The target is a DUF600 family protein from Gammaproteobacteria. The site combines one face of a helix near its N terminus with a lysine-rich stretch of helix and strand near its C terminus, and the binder is an antibody Fv.

Target sequence: MSDQALYQKIGQLLVDAGPSNAREIVVRAELFSEGDGGKYEFDYIDNGGVLDWFTPDGRAVGDLTELLVQLRDYFLINDLTAGKGAWSGCEISLAVDKMKLGIKFNYDE

Starting design: VH: EVQLVQSGAEVKKPGSSVKVSCKASGGITVLDNFSWVRQAPGQGLEWMGVIYPLFGKANYAQKFQGRVTITADESTSTAYMELSSLRSEDTAVYYCARDGFSPDEADSWGQGTLVTVSS VL: NFMLTQPHSVSESPGKTVTISCTRSSGSIGSSFIQWYQQRPGSAPTTVIYENSNRGSGVPDRFSGSIDSSSNSASLTISGLKTEDEADYYCQSIDSSLKKYVFGGGTKLTVL

Here is the predicted structure of the unmutated complex.
Amino acid sequence: MSDQALYQKIGQLLVDAGPSNAREIVVRAELFSEGDGGKYEFDYIDNGGVLDWFTPDGRAVGDLTELLVQLRDYFLINDLTAGKGAWSGCEISLAVDKMKLGIKFNYDE
Amino acid sequence: EVQLVQSGAEVKKPGSSVKVSCKASGGITVLDNFSWVRQAPGQGLEWMGVIYPLFGKANYAQKFQGRVTITADESTSTAYMELSSLRSEDTAVYYCARDGFSPDEADSWGQGTLVTVSS
Amino acid sequence: NFMLTQPHSVSESPGKTVTISCTRSSGSIGSSFIQWYQQRPGSAPTTVIYENSNRGSGVPDRFSGSIDSSSNSASLTISGLKTEDEADYYCQSIDSSLKKYVFGGGTKLTVL
């Protein structure tokens, strides 16, 4: 699966899992080294500009973990890490009103 | 820095179609949204539509619905706008604009493409 | 499904302050971000303000943007006005429900 297809699935997943009144969604993820889970923080800004947090359904978190592990593998297979090894986490920002996703990768060590 | 370079000026006959290209020098991804905006001589900016590649969706202004198609091709790093059934009132400069998302990123605009519709 | 209304023209002397308004016809001004574009004659537009109040790259700090819920409007303010600021200015927002862009009609700023 291409990284483009992975980004599309992540974007759709977050729209579906987030609050219906979210204008922006922010996800901070740290993936476990074994790739079987992660530590997640889910925040959103509502239509009135108010910041709050949310907890998605556990199936959505599991699906997100699978997508992020696949994306991490994609980076390694295609030599996209600039010699830093696998990224350990990321911050995802989804501007729902603009239908736009941004992602920043974190490298431990 | 990403630059948007549009195709050159065109002269078209009424009833024909035009396809304007917009190449992003740094490449494009499904994370990039592209709008097309036109400006008739002496007039303001008129939004035509946007493509949201992340969601596989394009939205068009009602005025252009049925005549405009906006696409993006990641392999060539190029966004396209095609306008059919051209009329003299479609004479305008056509701009592409790339949507900036990150906190430190503003929108980028192409240089514009003059399309002249005359017999 | 809303309009953004701007004054057709404003003028002011060098060194003074000008404010260009952008009034939203329905729904809250705060429900979507506001961008401001500058277009000098013969040139493509450039972004001066994005996301209500952030300045674009290279934009001087005498440009500022704000929103006001009581008047349901956004404002672009230019202090210390210079002749090079003479341009057309456009506000822009997004209709969140339709995912469509909305542009204001534009304001011609003249620096006398």
């Amino acid at each position: 699966m291409s990284d483009q297809a992975l980004y599309q699935k992540i974007g759709q997943l977050l729209v579906d899992a987030g609050p219906s009144n979210a204008r922006e969604i922010v996800v901070r993820a740290e993936l476990f080294s074994e790739g079987d889970g992660g530590k997640y923080e889910f925040d959103y800004i509502d239509n009135g500009g108010v910041l709050d947090w949310f907890t998605p359904d556990g199936r959505a978190v599991g699906d997100l973990t699978e997508l992020l592990v696949q994306l991490r593998d994609y980076f390694l297979i295609n030599d996209l890490t600039a010699g830093k090894g696998a990224w350990s986490g990321c911050e995802i920002s989804l501007a729902v009103d603009k239908m736009k996703l941004g992602i920043k990768f974190n490298y431990d060590e | 820095e990403v630059q948007l370079v549009q195709s050159g000026a065109e002269v078209k006959k009424p009833g024909s179609s035009v396809k304007v290209s917009c190449k992003a020098s740094g490449g494009i991804t499904v994370l990039d949204n592209f709008s097309w905006v036109r400006q008739a001589p002496g007039q303001g900016l008129e939004w035509m539509g946007v493509i949201y590649p992340l969601f596989g969706k394009a939205n068009y202004a009602q005025k252009f619905q049925g005549r405009v198609t906006i696409t993006a091709d990641e392999s060539t790093s190029t966004a396209y706008m095609e306008l059919s059934s051209l009329r003299s009132e479609d004479t305008a400069v056509y701009y592409c604009a790339r949507d900036g998302f990150s906190p430190d990123e503003a929108d980028s605009w192409g240089q514009g493409t003059l399309v002249t519709v005359s017999s | 499904n809303f309009m953004l209304t701007q004054p057709h023209s404003v003028s002011e002397s060098p060194g003074k302050t000008v404010t260009i308004s952008c009034t939203r016809s329905s729904g809250s001004i705060g429900s979507s971000f506001i961008q401001w574009y500058q277009q000098r004659p013969g040139s493509a537009p450039t972004t001066v303000i994005y996301e209500n109040s952030n300045r674009g790259s290279g934009v001087p700090d005498r440009f500022s943007g704000s929103i006001d819920s009581s008047s349901n409007s956004a404002s672009l303010t230019i202090s210390g006005l210079k002749t090079e600021d003479e341009a057309d200015y456009y506000c822009q927002s997004i209709d969140s429900s339709l995912k469509k862009y909305v542009f204001g009609g534009g304001t011609k700023l003249t620096v006398l």

All structures and outcomes here are computed predictions, and experiments might show otherwise. Binder residues are marked HC (heavy chain) or LC (light chain) and numbered sequentially along each chain.

At the start, the first two HC loops span both halves of the site, reaching from target Gln4, Tyr7 and Gln8 to the segment between Lys98 and Leu101. HC Asp99 and LC Glu51 both form salt bridges with target Lys98. Each mutant is made from the running best, initially this design, and compared with it.

Carrying HC Asn33 to Glu and HC Leu54 to Phe, the binder is predicted to bind far worse. HC Asn33 hydrogen-bonds to the target backbone at Lys98 and Met99, while HC Leu54 rests against target Tyr7, Gln8 and Leu101. The mutant cannot be placed reliably. Glutamate's inability to donate a hydrogen bond or phenylalanine's bulk could each be responsible.

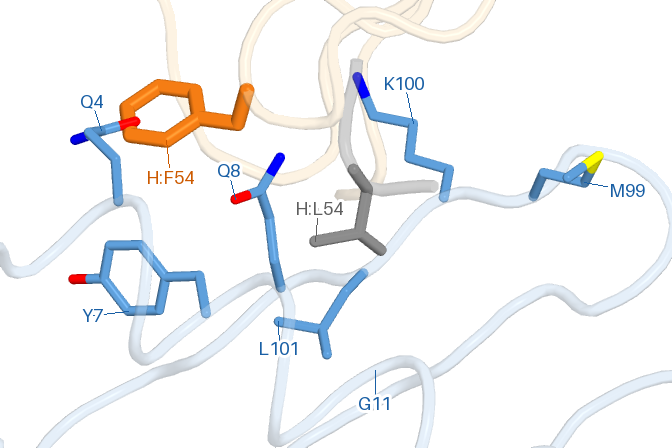
HC Leu54 to Phe is laid onto the earlier design's pose, with the old side chain gray, the new one orange and target residues, including Tyr7, Gln8 and Leu101, blue. The close-ups each come from a single predicted structure, whose polar contacts are dashed; only those that persist from model to model count as bonds in the text.

Modeling suggests that, upon changing HC Val30 to Ile, the binder loses affinity. Valine lies against target Gln4 and Gln8, and its backbone hydrogen-bonds to Gln4. The new pose is uncertain, but there may be little room for another carbon beside the helix.

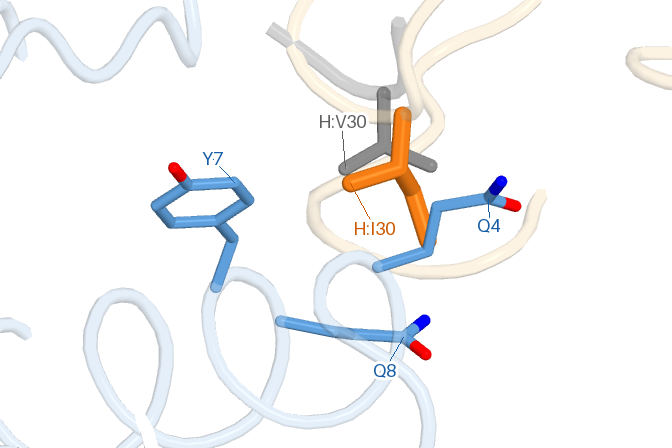
HC Val30 to Ile is shown with target Gln4, Tyr7 and Gln8.

In the modeled complex, HC Asn33 to Tyr with HC Phe101 to Ile is a strongly affinity-reducing pair. It replaces both the amide that bonds to the target backbone and the ring that contacts target Lys100 and Gly102. No dependable structure emerges, and this mutant cannot separate the two effects.

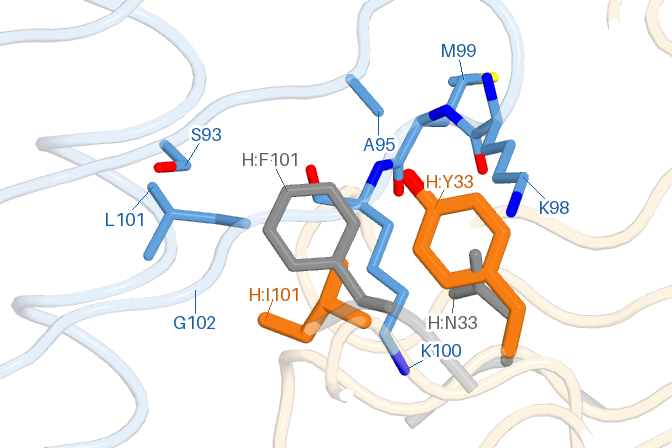
HC Asn33 to Tyr and HC Phe101 to Ile are laid onto the earlier pose, near target Lys98 through Gly102.

Changing HC Tyr52 to Trp severely compromises predicted affinity. Tyrosine sits against target Lys98 and Met99. The larger indole may not fit there, though the model offers no trustworthy pose to check.

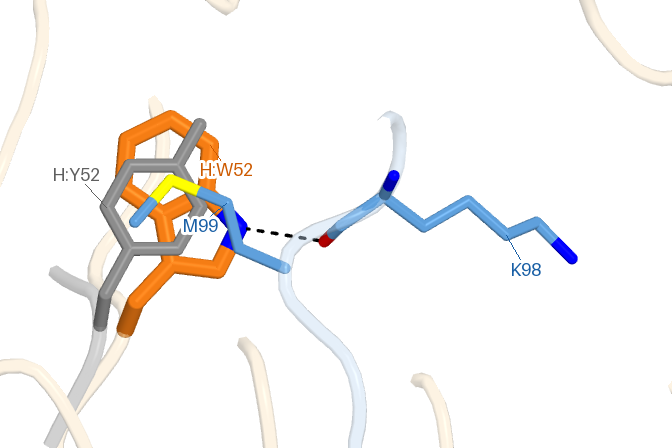
HC Tyr52 to Trp is shown with target Lys98 and Met99.

For HC Asp99 to Tyr, the computed verdict is highly detrimental. Aspartate pairs with target Lys98 and also contacts Lys100. The mutant's placement is unresolved, but a bulky neutral ring is probably a poor substitute for a negative charge beside two lysines.

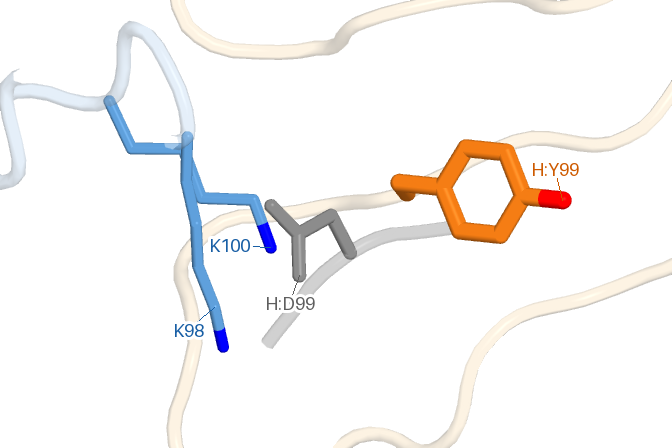
HC Asp99 to Tyr is shown with target Lys98 and Lys100.

When HC Val30 to His and LC Lys99 to Trp are applied, binding is expected to weaken. HC Val30 meets the target's N-terminal helix, while LC Lys99 hydrogen-bonds to the backbone of target Val96 and leans on Met99. Either new ring could disturb these contacts, and without a reliable pose the cause stays open.

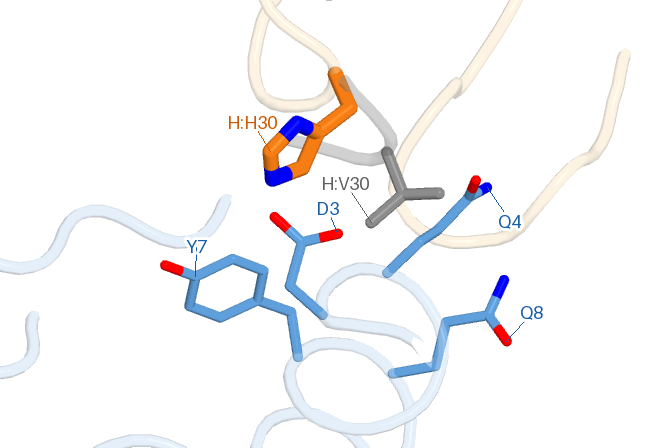
HC Val30 to His is shown with target Asp3, Gln4, Tyr7 and Gln8.

Carrying LC Phe33 to Val, the binder is predicted to bind better, and this mutant becomes the running best. Phenylalanine only grazes target Arg23 and Asp97, and valine is similarly marginal at Asp97 and Lys98. These contacts do not explain the gain.

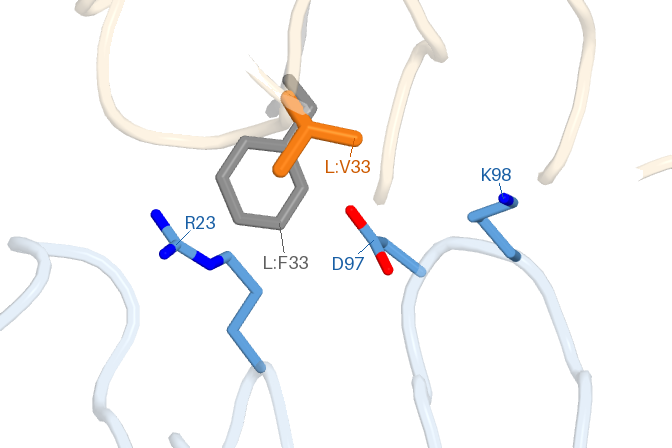
LC Phe33 to Val is shown with target Arg23, Asp97 and Lys98.

Modeling suggests that, upon changing HC Thr29 to Asn, the binder loses much of its affinity. Threonine contacts target Gln4, whereas the asparagine mutant has no well-defined pose. The longer amide may unsettle this loop where it meets the helix.

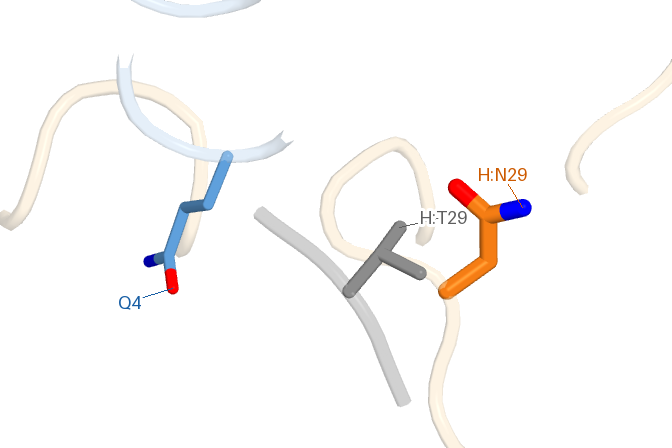
HC Thr29 to Asn is shown with target Gln4.

In the modeled complex, HC Asp32 to Tyr is an affinity-enhancing change, and it joins LC Val33 in the running best. Both side chains merely brush target Lys100, so the benefit seems indirect. HC Asp99 gains a salt bridge to that lysine, HC Leu54 also reaches it, and HC Phe55 picks up target Gln12. These gains may outweigh the loss of HC Asn33's bond to target Met99 and of HC Phe101's contact with target Lys100.

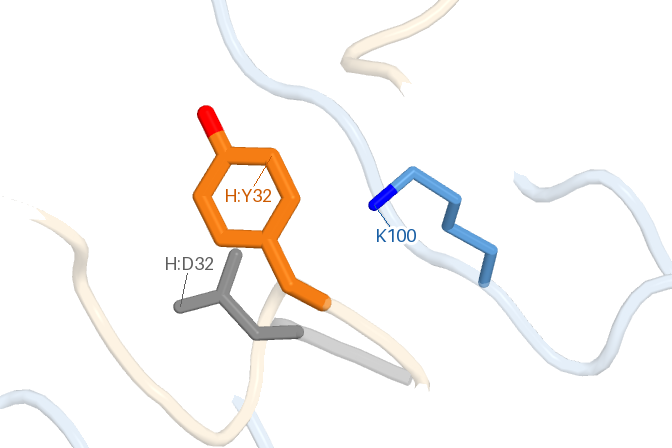
HC Asp32 to Tyr is shown with target Lys100.

Changing HC Asn33 to Ile severely compromises predicted affinity. Asparagine still hydrogen-bonds to the backbone of target Lys98, which an isoleucine side chain cannot do, and no credible pose results. Together with the glutamate and tyrosine mutants, this suggests a need for a compact hydrogen-bond donor.

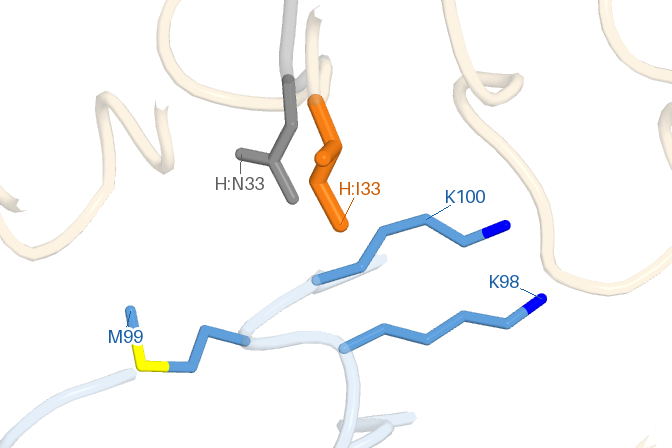
HC Asn33 to Ile is shown with target Lys98, Met99 and Lys100.

For HC Tyr52 to Ile, the computed verdict is highly detrimental. Isoleucine keeps the contact with target Met99 but loses Lys98. HC Leu31's backbone hydrogen bond and HC Asp99's salt bridge to target Lys100 also disappear, as does HC Leu54's contact with target Tyr7. The tyrosine thus appears to help seat several loops.

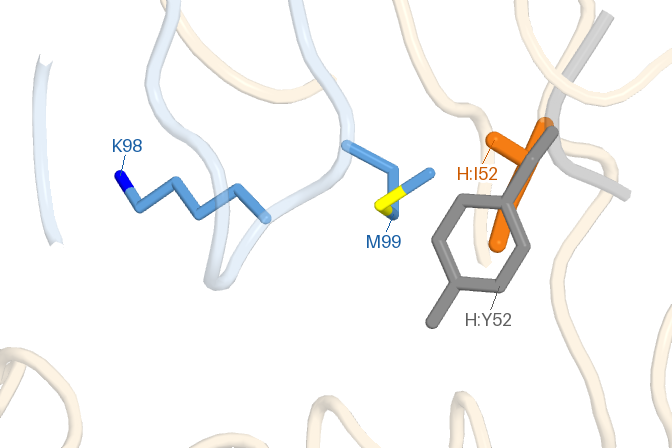
HC Tyr52 to Ile is shown with target Lys98 and Met99.

When HC Val30 to Ile is applied to the updated running best, binding is expected to weaken sharply. Valine now contacts target Tyr7 as well as Gln4 and Gln8, and isoleucine again leaves the pose uncertain. A snugger fit could explain why the penalty is larger this time.

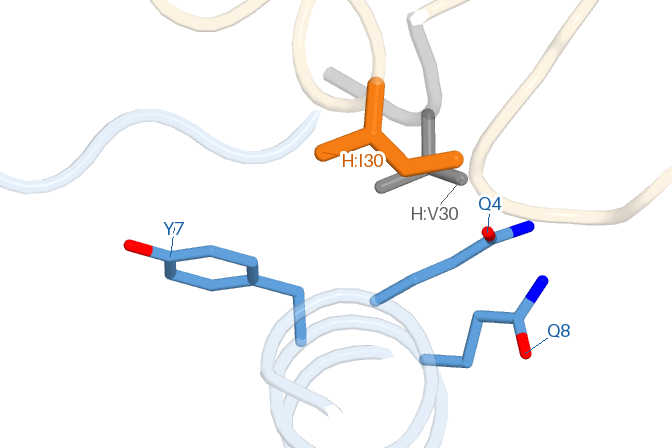
HC Val30 to Ile is shown with target Gln4, Tyr7 and Gln8.

Carrying HC Thr29 to Ile, the binder is predicted to bind worse. Either residue only skims target Gln4, but two backbone hydrogen bonds vanish: HC Val30 with target Gln4, and HC Leu31 with target Lys100. As with asparagine, a larger side chain may shift the loop.

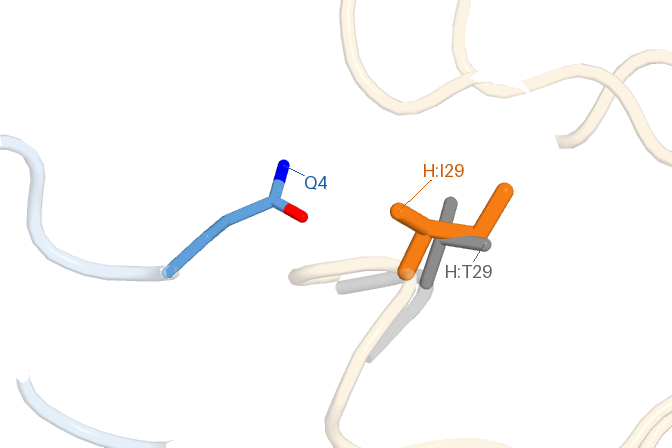
HC Thr29 to Ile is shown with target Gln4.

Modeling suggests that, upon changing HC Leu54 to Met and LC Gly30 to Thr, the binder loses a great deal of affinity. The leucine bridges target Tyr7, Gln8, Lys100 and Leu101, and the glycine's backbone hydrogen-bonds to target Arg23. Methionine may fit less well, or threonine may restrict the backbone, but the structure is too uncertain to tell.

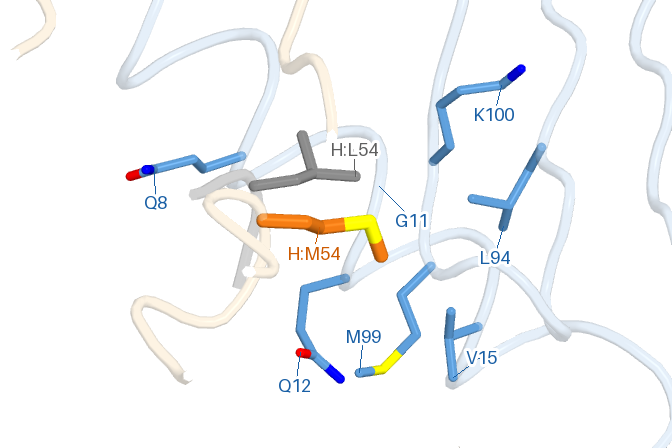
HC Leu54 to Met is shown with target residues including Gln8, Gly11, Met99 and Lys100.

In the modeled complex, HC Tyr52 to Arg is a strongly affinity-reducing change. Arginine stays against target Met99 and hydrogen-bonds to the Lys98 backbone, and HC Leu54 gains a backbone bond to target Gln8. However, HC Val30 and HC Leu31 lose their backbone bonds, and HC Val30 leaves target Tyr7. New polar contacts apparently cannot replace the tyrosine's fit.

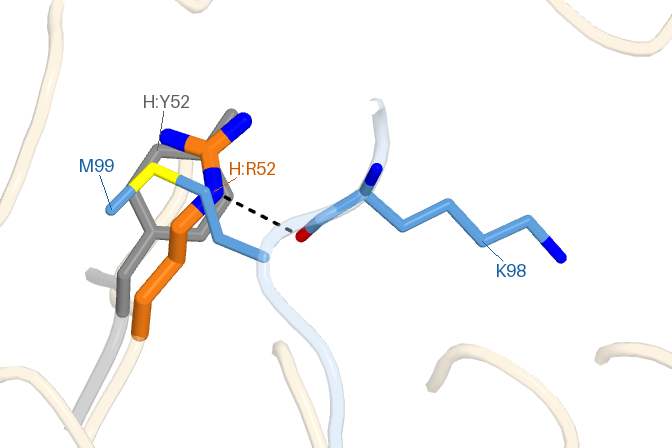
HC Tyr52 to Arg is shown with target Lys98 and Met99.

Changing HC Thr29 to Ser together with HC Gly56 to Asn boosts predicted affinity, and both are carried forward. Serine turns a glancing contact with target Gln4 into a hydrogen bond. Asparagine bonds to target Gln8, where glycine has no steady partner, and HC Lys57 now meets target Met99. Glutamine amides suit such polar partners, but neither change can be credited alone.

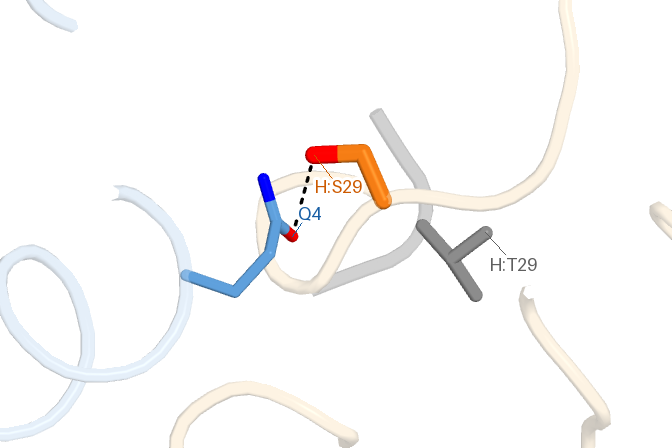
HC Thr29 to Ser is shown with target Gln4.

For HC Phe101 to Ile, the computed verdict is inconsequential, and the running best keeps phenylalanine. The ring lies along target Gly102, Ile103 and Lys104, while isoleucine scarcely reaches Lys100, so the contacts do not explain the tolerance. The result points to HC Asn33 to Tyr as the likelier problem in the earlier pair, although the background differs.

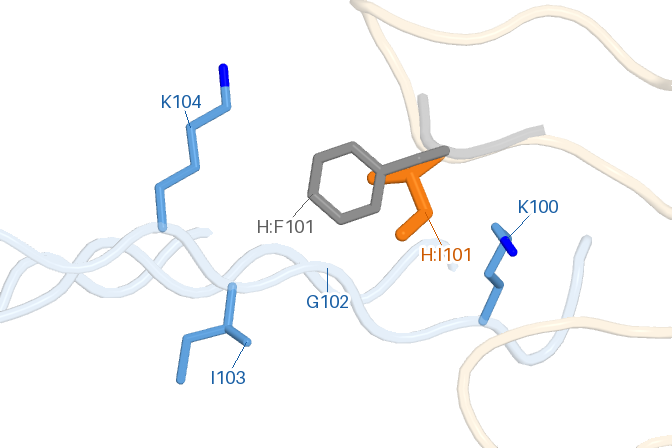
HC Phe101 to Ile is shown with target Lys100, Gly102, Ile103 and Lys104.

The overall best carries HC Thr29 to Ser, HC Asp32 to Tyr, HC Gly56 to Asn and LC Phe33 to Val. It has a confidently modeled interface and is predicted to bind far better than the start.

Final design: VH: EVQLVQSGAEVKKPGSSVKVSCKASGGISVLYNFSWVRQAPGQGLEWMGVIYPLFNKANYAQKFQGRVTITADESTSTAYMELSSLRSEDTAVYYCARDGFSPDEADSWGQGTLVTVSS VL: NFMLTQPHSVSESPGKTVTISCTRSSGSIGSSVIQWYQQRPGSAPTTVIYENSNRGSGVPDRFSGSIDSSSNSASLTISGLKTEDEADYYCQSIDSSLKKYVFGGGTKLTVL

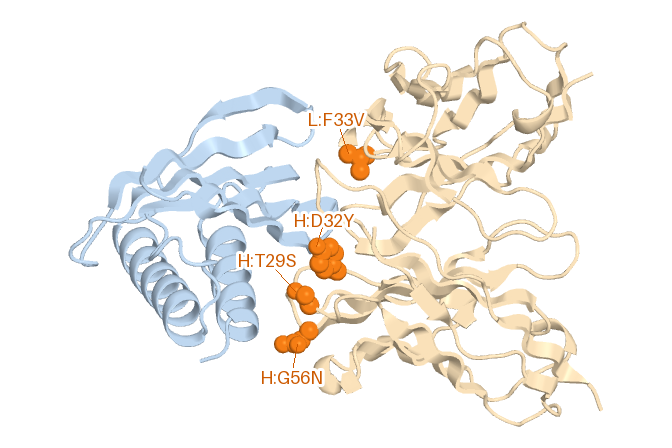
The final complex is shown with the target pale blue, the binder pale orange and the side chains that differ from the start as orange spheres.

The predictions favor a binder that fits closely across both halves of the site. Along the N-terminal helix, they prefer a small hydroxyl side chain at HC 29 and valine at HC 30, with HC Ser29 and HC Asn56 together engaging target Gln4 and Gln8. Around target Lys98 to Lys100, they prefer a compact amide at HC 33, tyrosine at HC 52 and a negative charge at HC 99. At the margins, tyrosine at HC 32 and valine at LC 33 help despite little direct contact.

HC Leu31, HC Leu54 and HC Phe55 supply hydrophobic contact, and LC Gly30, LC Glu51 and LC Lys99 add polar links, though no mutant isolates their contributions. HC 101 accepts either phenylalanine or isoleucine. The predictions argue against enlarging HC 29 or HC 30, replacing HC Asn33, trading HC Asp99 for a neutral ring, or giving HC 52 a larger, aliphatic or positively charged side chain.